The target is histone H1 from Actinomycetota, possibly a single domain of it. Its binding site is a helical surface that mixes acidic side chains, arginines and hydrophobic patches.

Target sequence: MTGRADEIVERLSVISDEIADLAIDSIREALRSGATARPAAEKRLTQARRAVEKAVDLLRGVEDEAANNG

The binder is a nanobody, which starts as: QVQLQESGGGLVQAGGSLRLSCAASEHPRSIKVLGWFRQAPGKEREFVAAIRWFSGNTYYADSVKGRFTISRDNAKRTQYLQMSSLKPEDTAVYYCAAGGPADFEYNPDEVAYWGQGTQVTVSS

Here is the predicted structure of the unmutated complex.
């Protein structure tokens, strides 16, 4: 039985990948402009991606508990 | 643990094509990025290509862009590198890689698992 939590985990995992792509884009833009330091935008995007990954982990914990009880 | 096994390397004439495969023994949830690196004699290992597991977005080093295509088959836990228009400069040992969640191009330390390597030799 595929639950709504599984669907949400999948959508969040794709979003996490897309945020990682935005972080790459910020690095590429910084390199094109001659920067030598990690851009502030990249740092914020990485923090956002990590927050999404934590949400995924928590949702998988809910699924694991449901599977053990079922 | 995760074991990565490359296949498909060999000798090919310039202008030719090869398809590399890399099968994984398992796929832990921490693996978000699959990719390939290569190392020519006397050079450092360099990024070639990567694909994100969930989105499927692909990335290529400038030197291979337009000639190489990375793909994956999630059901088989296998990634592929299609190499076309091969040049003698592509001669190297090719390593498959798995890891993430950051990219492999600017963050190669994100690789968690390496294959043993497969030789690709492009003769002129």
């Amino acid at each position: 039985m595929t639950g709504r939590a599984d669907e949400i985990v999948e959508r969040l995992s794709v979003i996490s990948d897309e945020i990682a792509d935005l972080a790459i884009d910020s690095i590429r833009e910084a390199l094109r402009s001659g920067a030598t330091a990690r851009p502030a935008a990249e740092k914020r995007l990485t923090q956002a991606r990590r927050a999404v990954e934590k949400a995924v982990d928590l949702l998988r914990g809910v699924e694991d508990e449901a599977a053990n009880n079922g | 643990q995760v074991q990565l096994q490359e296949s498909g390397g060999g000798l090919v004439q310039a202008g030719g094509s090869l398809r590399l495969s890399c099968a994984a023994s398992e796929h832990p949830r921490s693996i978000k990025v699959l990719g390939w690196f290569r190392q020519a004699p006397g050079k450092e290992r360099e990024f070639v290509a990567a694909i994100r597991w969930f989105s499927g977005n692909t990335y290529y080093a400038d030197s291979v862009k337009g000639r190489f295509t990375i793909s994956r088959d999630n059901a088989k836990r296998t990634q592929y590198l299609q190499m076309s228009s091969l040049k003698p400069e592509d001669t190297a040992v090719y390593y498959c890689a798995a890891g993430g969640p950051a990219d492999f191009e600017y963050n190669p330390d994100e690789v968690a698992y390496w294959g043993q390597g497969t030789q690709v030799t492009v003769s002129s």

All structures and outcomes here are computed predictions about the interface, not measurements. Numbering runs sequentially along each chain rather than following an antibody scheme. Edited residues belong to the binder, and their contact partners to the target.

Q: Asn57, in CDR2, hydrogen-bonds to the target's Asp21 and rests against it. Is Asn57→Ser a neutral change for predicted binding?

A: No, it is beneficial, and this variant becomes the current lead. Serine keeps the hydrogen bond without the packing, so a shorter donor may serve Asp21 with less crowding.

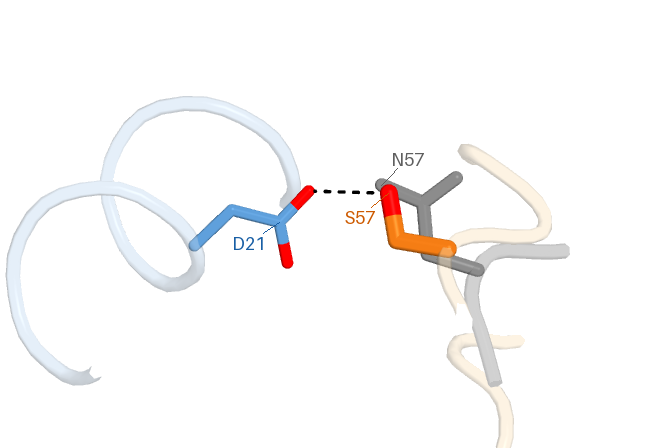
Asn57→Ser beside Asp21, with the old side chain gray, the new one orange and target residues blue. In every panel, a dashed line is a polar contact in that particular model; the text goes by what most predictions agree on, which may be fewer bonds.

Q: Arg29, in CDR1, lies against the target's Arg60, another positive charge. Which way does predicted affinity move with Arg29→Tyr?

A: Upward, and the edit is kept. Tyrosine hydrogen-bonds to Ser13 and contacts Ser13, Val56 and Arg60, probably replacing repulsion with a broader fit. Elsewhere, binder Arg52 gains a salt bridge to Asp17, while binder Phe54 stops packing against that residue.

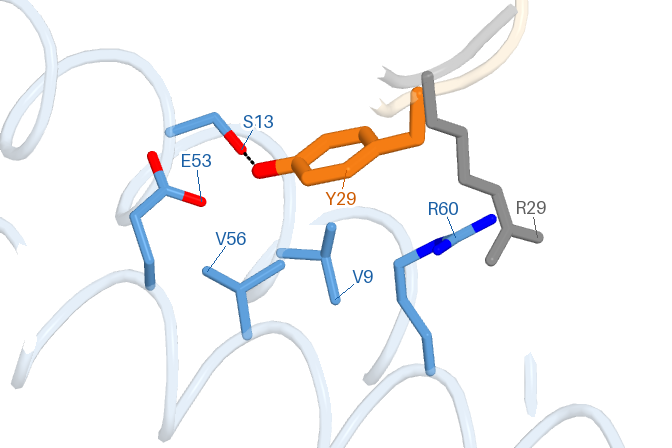
Arg29→Tyr among target Val9, Ser13, Glu53, Val56 and Arg60.

Q: Pro101, in CDR3, leans on the target's Arg49. With Pro101→Thr, would the binder be expected to hold on more firmly?

A: No, less firmly, so proline stays. Threonine only grazes Arg49, binder Arg52 loses its bridge to Asp17, and binder Tyr106 loses contact with Ile27. Proline's rigid ring may help position the loop.

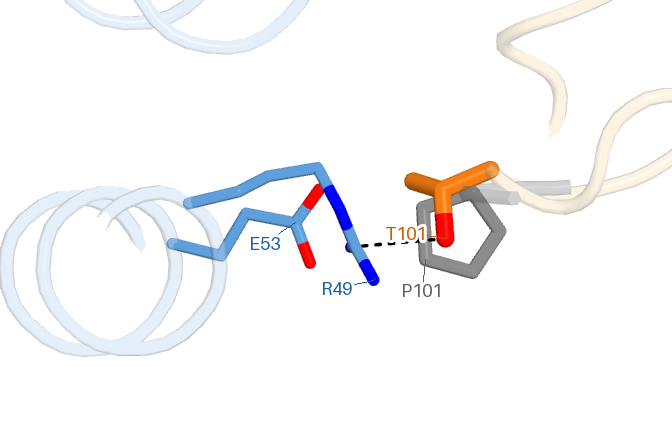
Pro101→Thr near target Arg49 and Glu53.

Q: Tyr29 hydrogen-bonds to Ser13 and spans Ser13, Val56 and Arg60. Could Tyr29→Met boost modelled binding?

A: No, it likely reduces binding, and tyrosine remains. Methionine retains only the Arg60 contact, suggesting that tyrosine's ring and hydroxyl contribute something beyond the removal of a positive charge.

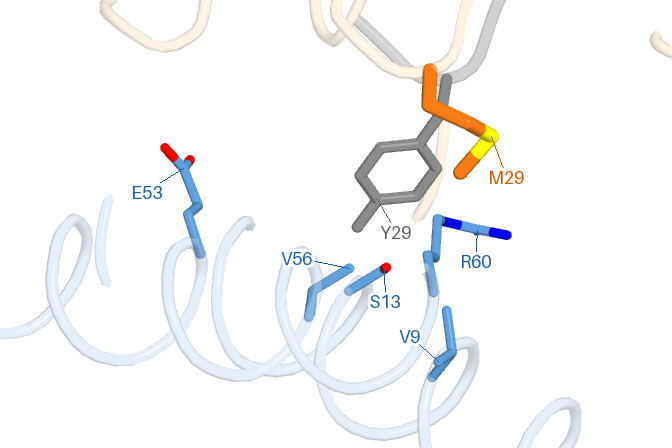
Tyr29→Met among target Val9, Ser13, Glu53, Val56 and Arg60.

Q: Ser55, in CDR2, sits against Asp17 and makes a backbone hydrogen bond to it. If Ser55→Ala were the only difference from the current lead, would predicted binding remain the same?

A: No, it would increase, and alanine is carried forward. Both contacts persist, although binder Arg52 loses its bridge to Asp17. The hydroxyl seems dispensable, but the contacts do not explain the gain.

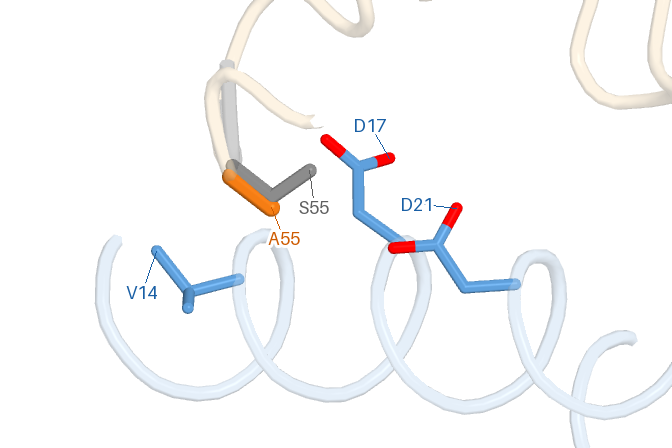
Ser55→Ala near target Val14, Asp17 and Asp21.

Q: Tyr59, in CDR2, hydrogen-bonds to Asp21 and lies across Asp21, Ile24 and Arg28. Is Tyr59→Asp neutral for computed binding?

A: No, it is severely detrimental and is dropped. The variant cannot be placed reliably on the target. Plausibly, aspartate gives up the aromatic cover over Ile24 while bringing negative charge toward Asp21.

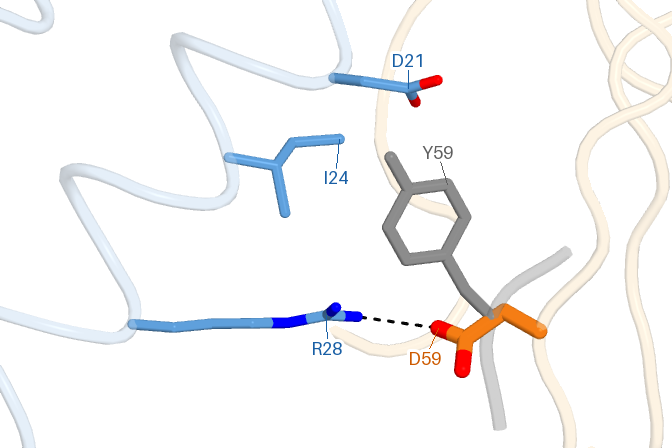
Tyr59→Asp with target Asp21, Ile24 and Arg28.

Q: Asp103, in CDR3, touches the target's Ile24. In which direction does Asp103→Asn shift predicted affinity?

A: Downward, so aspartate stays. Asparagine is similar in size and still touches Ile24. The negative charge may matter, though the contacts reveal no cause.

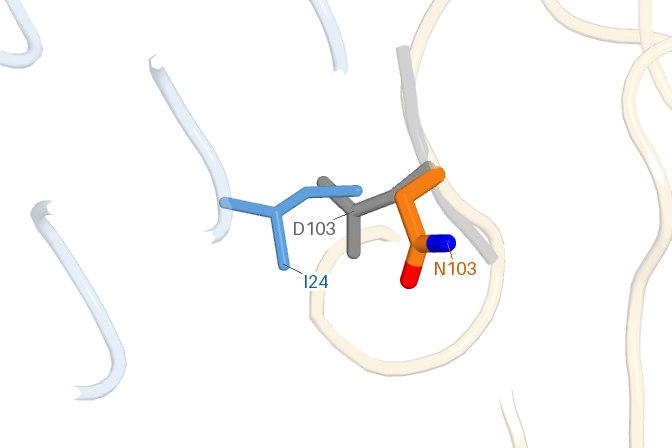
Asp103→Asn beside target Ile24.

Q: Trp53, in CDR2, only brushes Asp17. Would the modelled binder grip more firmly with Trp53→Val?

A: No, about as firmly as before, and the current lead is unchanged. Valine also just skims Asp17. Binder Tyr29 shifts its packing from Ser13 to Val9, and binder Phe54 settles against Asp17 again. Position 53 appears to contribute little directly.

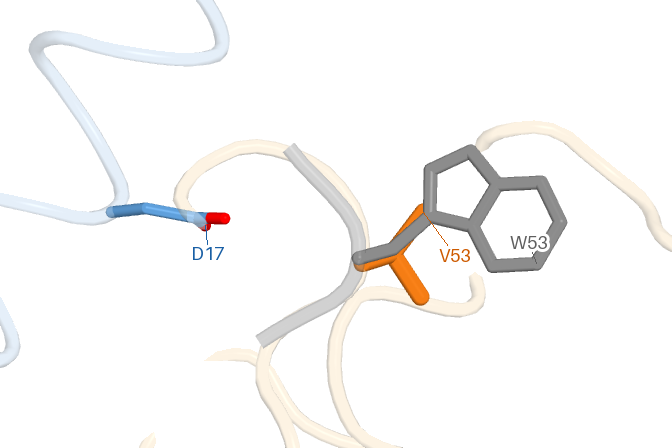
Trp53→Val beside target Asp17.

Q: Phe54, in CDR2, covers Ser13 and Val14 and makes a backbone hydrogen bond to Asp17. Could Phe54→Tyr strengthen predicted binding?

A: Yes, it likely does, and the edit joins the current lead. Tyrosine preserves those contacts and also reaches Glu10, probably because its hydroxyl extends the ring toward a polar edge. The gain comes even though Lys65, in the binder's framework, now lies near the target's positively charged Arg28.

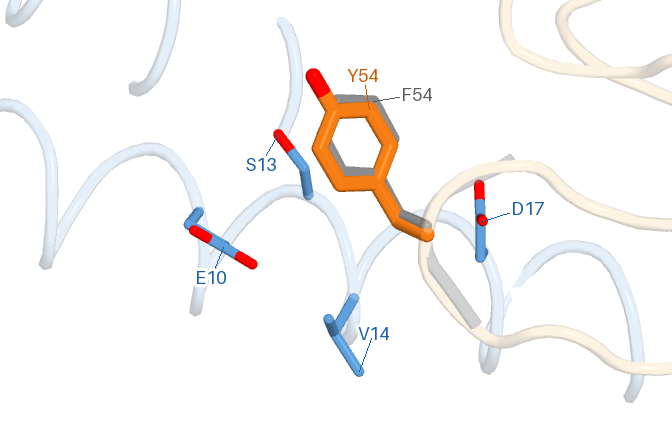
Phe54→Tyr with target Glu10, Ser13, Val14 and Asp17.

Q: Asp103 still rests on Ile24. If Asp103→Glu were the only change, would computed binding stay the same?

A: No, it would fall sharply, so the edit is discarded. Glutamate keeps both the charge and the Ile24 contact, leaving the loss unexplained by contacts. Together with the asparagine variant, this suggests that short length and negative charge both matter.

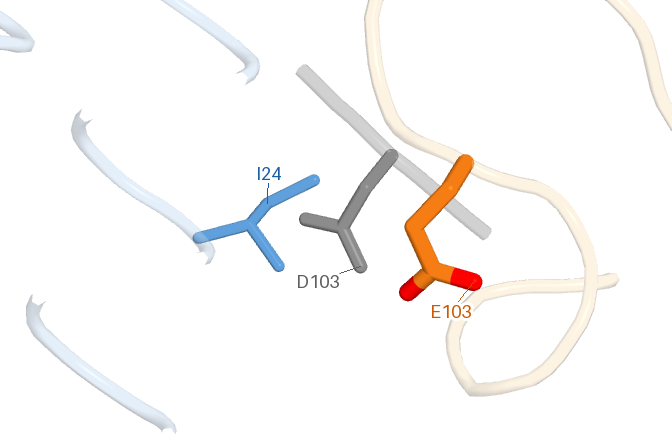
Asp103→Glu beside target Ile24.

Q: Lys32, in CDR1, forms salt bridges with Asp17 and Glu53. Is Lys32→Leu neutral as far as predicted binding goes?

A: No, it is highly detrimental, and lysine is retained. No dependable bound arrangement emerges. Leucine cannot pair with either carboxylate, so the edit probably removes an electrostatic anchor.

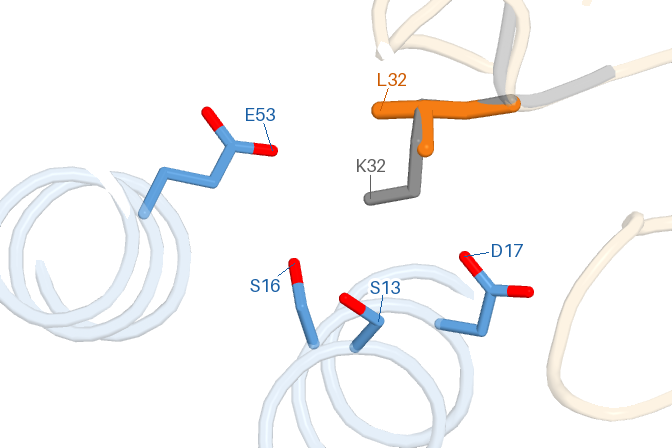
Lys32→Leu, laid onto the current lead's pose, with target Ser13, Ser16, Asp17 and Glu53.

Q: Tyr54 contacts Glu10, Ser13 and Val14, with a backbone hydrogen bond to Asp17. Where does modelled affinity go with Tyr54→Arg?

A: Steeply downward, so tyrosine stays. The binder's placement becomes uncertain. Arginine might seem suited to the nearby acids, but the surface at Ser13 and Val14 apparently prefers an aromatic ring to a flexible, charged chain.

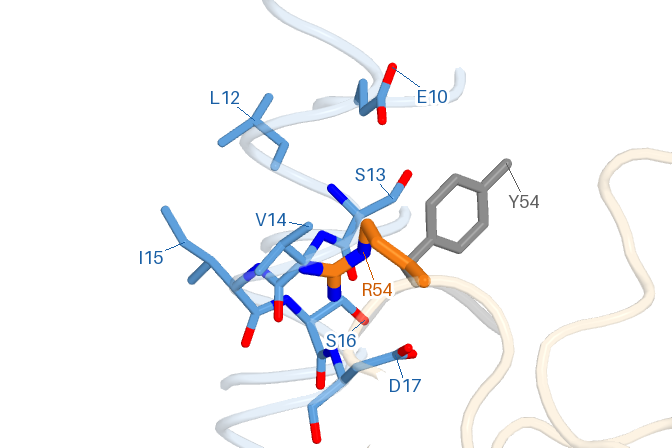
Tyr54→Arg, laid onto the current lead's pose, near target Glu10, Ser13, Val14 and Asp17.

Q: Ala55 meets Asp17 through packing and a backbone hydrogen bond. Would Ala55→Ser give a firmer predicted hold?

A: No, a much weaker one, and alanine remains. Serine makes the same contacts, while binder Tyr29 loses its packing against Ser13. The direction agrees with the earlier comparison of these two residues, but the contacts hardly account for so large a drop.

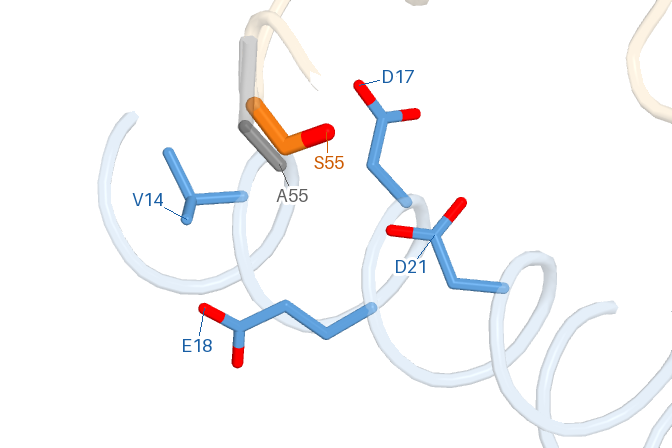
Ala55→Ser with target Val14, Asp17, Glu18 and Asp21.

Q: Pro101 still lies against Arg49. Could Pro101→Thr boost computed binding now that the binder carries Tyr54 and Ala55?

A: No, it likely reduces binding greatly, and proline is kept. This time threonine both touches Arg49 and hydrogen-bonds to it, and binder Lys65 is no longer close to Arg28. These changes look favorable, so the cost may lie in loop shape or flexibility.

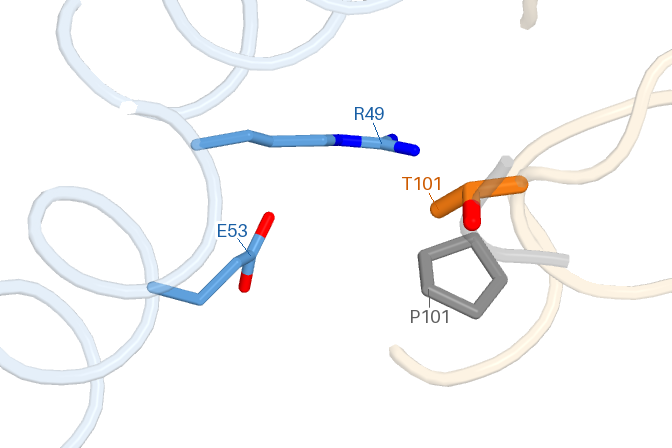
Pro101→Thr with target Arg49 and Glu53.

Q: Tyr54 lies over Glu10, Ser13 and Val14, alongside its backbone bond to Asp17. With Tyr54→Gly as the sole difference, would predicted binding be unchanged?

A: No, it would decrease greatly, and the variant is set aside. It has no trustworthy position on the target. Glycine removes the whole packing surface of the ring and may also loosen CDR2.

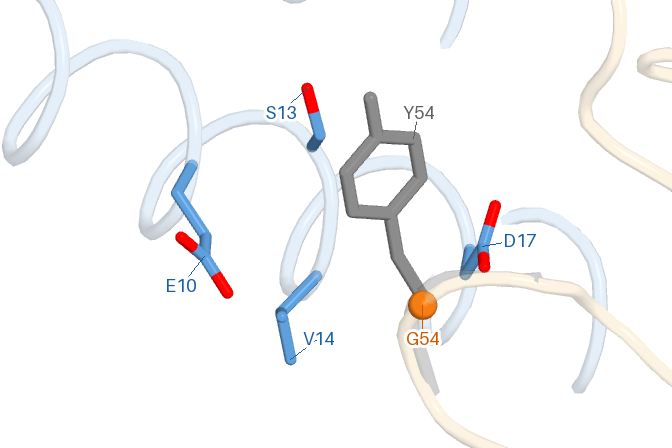
Tyr54→Gly, laid onto the current lead's pose, with target Glu10, Ser13, Val14 and Asp17.

Q: Ala55 nestles against Asp17, its backbone hydrogen-bond partner. Is Ala55→Lys neutral for modelled binding?

A: No, it is detrimental, so alanine stays. Lysine keeps those contacts, touches Glu18 and forms a salt bridge with Asp21. Binder Arg52 also bridges to Asp17, and binder Tyr59 gains packing against Asp21. The added contacts do not explain a loss; perhaps confining a long, charged chain and stripping away its water costs more than they return.

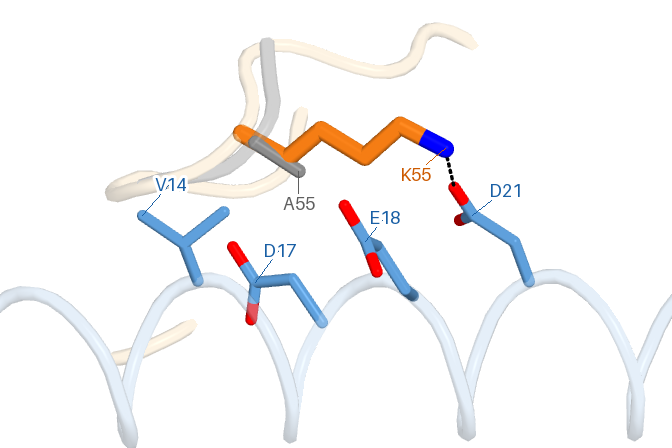
Ala55→Lys with target Val14, Asp17, Glu18 and Asp21.

Q: Tyr106, in CDR3, rests across Ile27, Arg28 and Leu31. Which way does predicted affinity move with Tyr106→Ser?

A: Far downward, and tyrosine is retained. Serine makes no lasting contact with the target, presumably leaving this largely hydrophobic patch uncovered. Binder Tyr59 gains packing against Asp21, which evidently does not compensate.

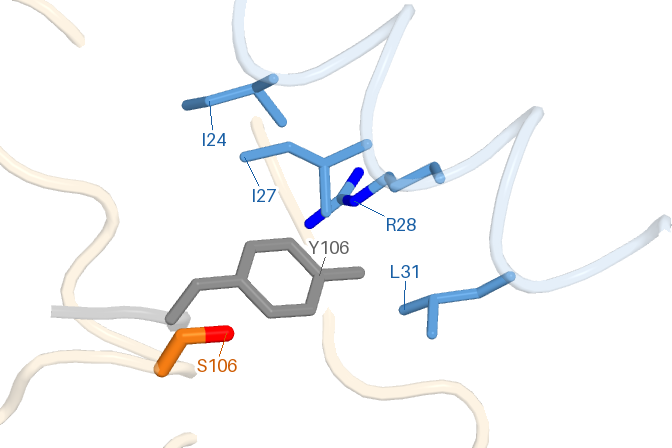
Tyr106→Ser with target Ile24, Ile27, Arg28 and Leu31.

The best design overall carries Arg29→Tyr/Phe54→Tyr/Ser55→Ala/Asn57→Ser. It is predicted to bind far better than the starting nanobody, with moderate confidence in the modelled interface.

Final sequence: QVQLQESGGGLVQAGGSLRLSCAASEHPYSIKVLGWFRQAPGKEREFVAAIRWYAGSTYYADSVKGRFTISRDNAKRTQYLQMSSLKPEDTAVYYCAAGGPADFEYNPDEVAYWGQGTQVTVSS

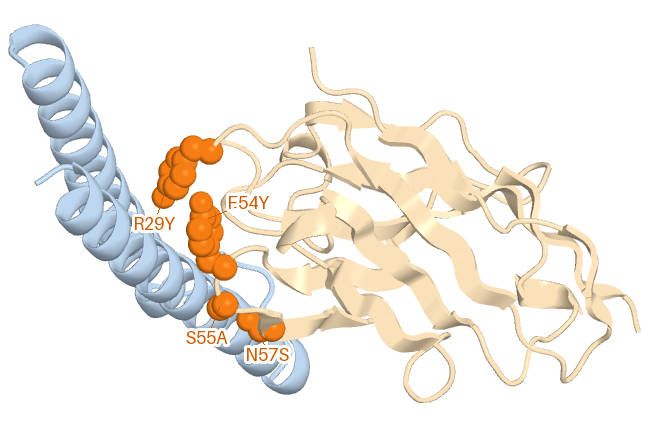
The final complex, with the target pale blue, the binder pale orange and side chains that differ from the start as orange spheres.

Against this target, the predictions favor aromatic side chains spread around a charged center. On the binder, Tyr29 covers Ser13, Val56 and Arg60; Tyr54 covers Glu10, Ser13 and Val14; Tyr59 meets Asp21 and Ile24; and Tyr106 covers Ile27, Arg28 and Leu31. Binder Lys32 supplies the positive charge for Asp17 and Glu53. Binder Arg52 and Glu105 form salt bridges with Asp21 and Arg28 respectively, though no variant tests their importance.

Elsewhere on the binder, the predictions favor compact residues: alanine at 55, serine at 57, proline at 101 and aspartate at 103, where even close relatives fare worse. Position 53 tolerates valine in place of tryptophan. The predictions argue against replacing the interface tyrosines with nonaromatic residues, removing the charge at 32, or facing the target's Arg60 with another arginine. They also discourage trading binder Ala55 or Pro101 for an extra salt bridge or hydrogen bond.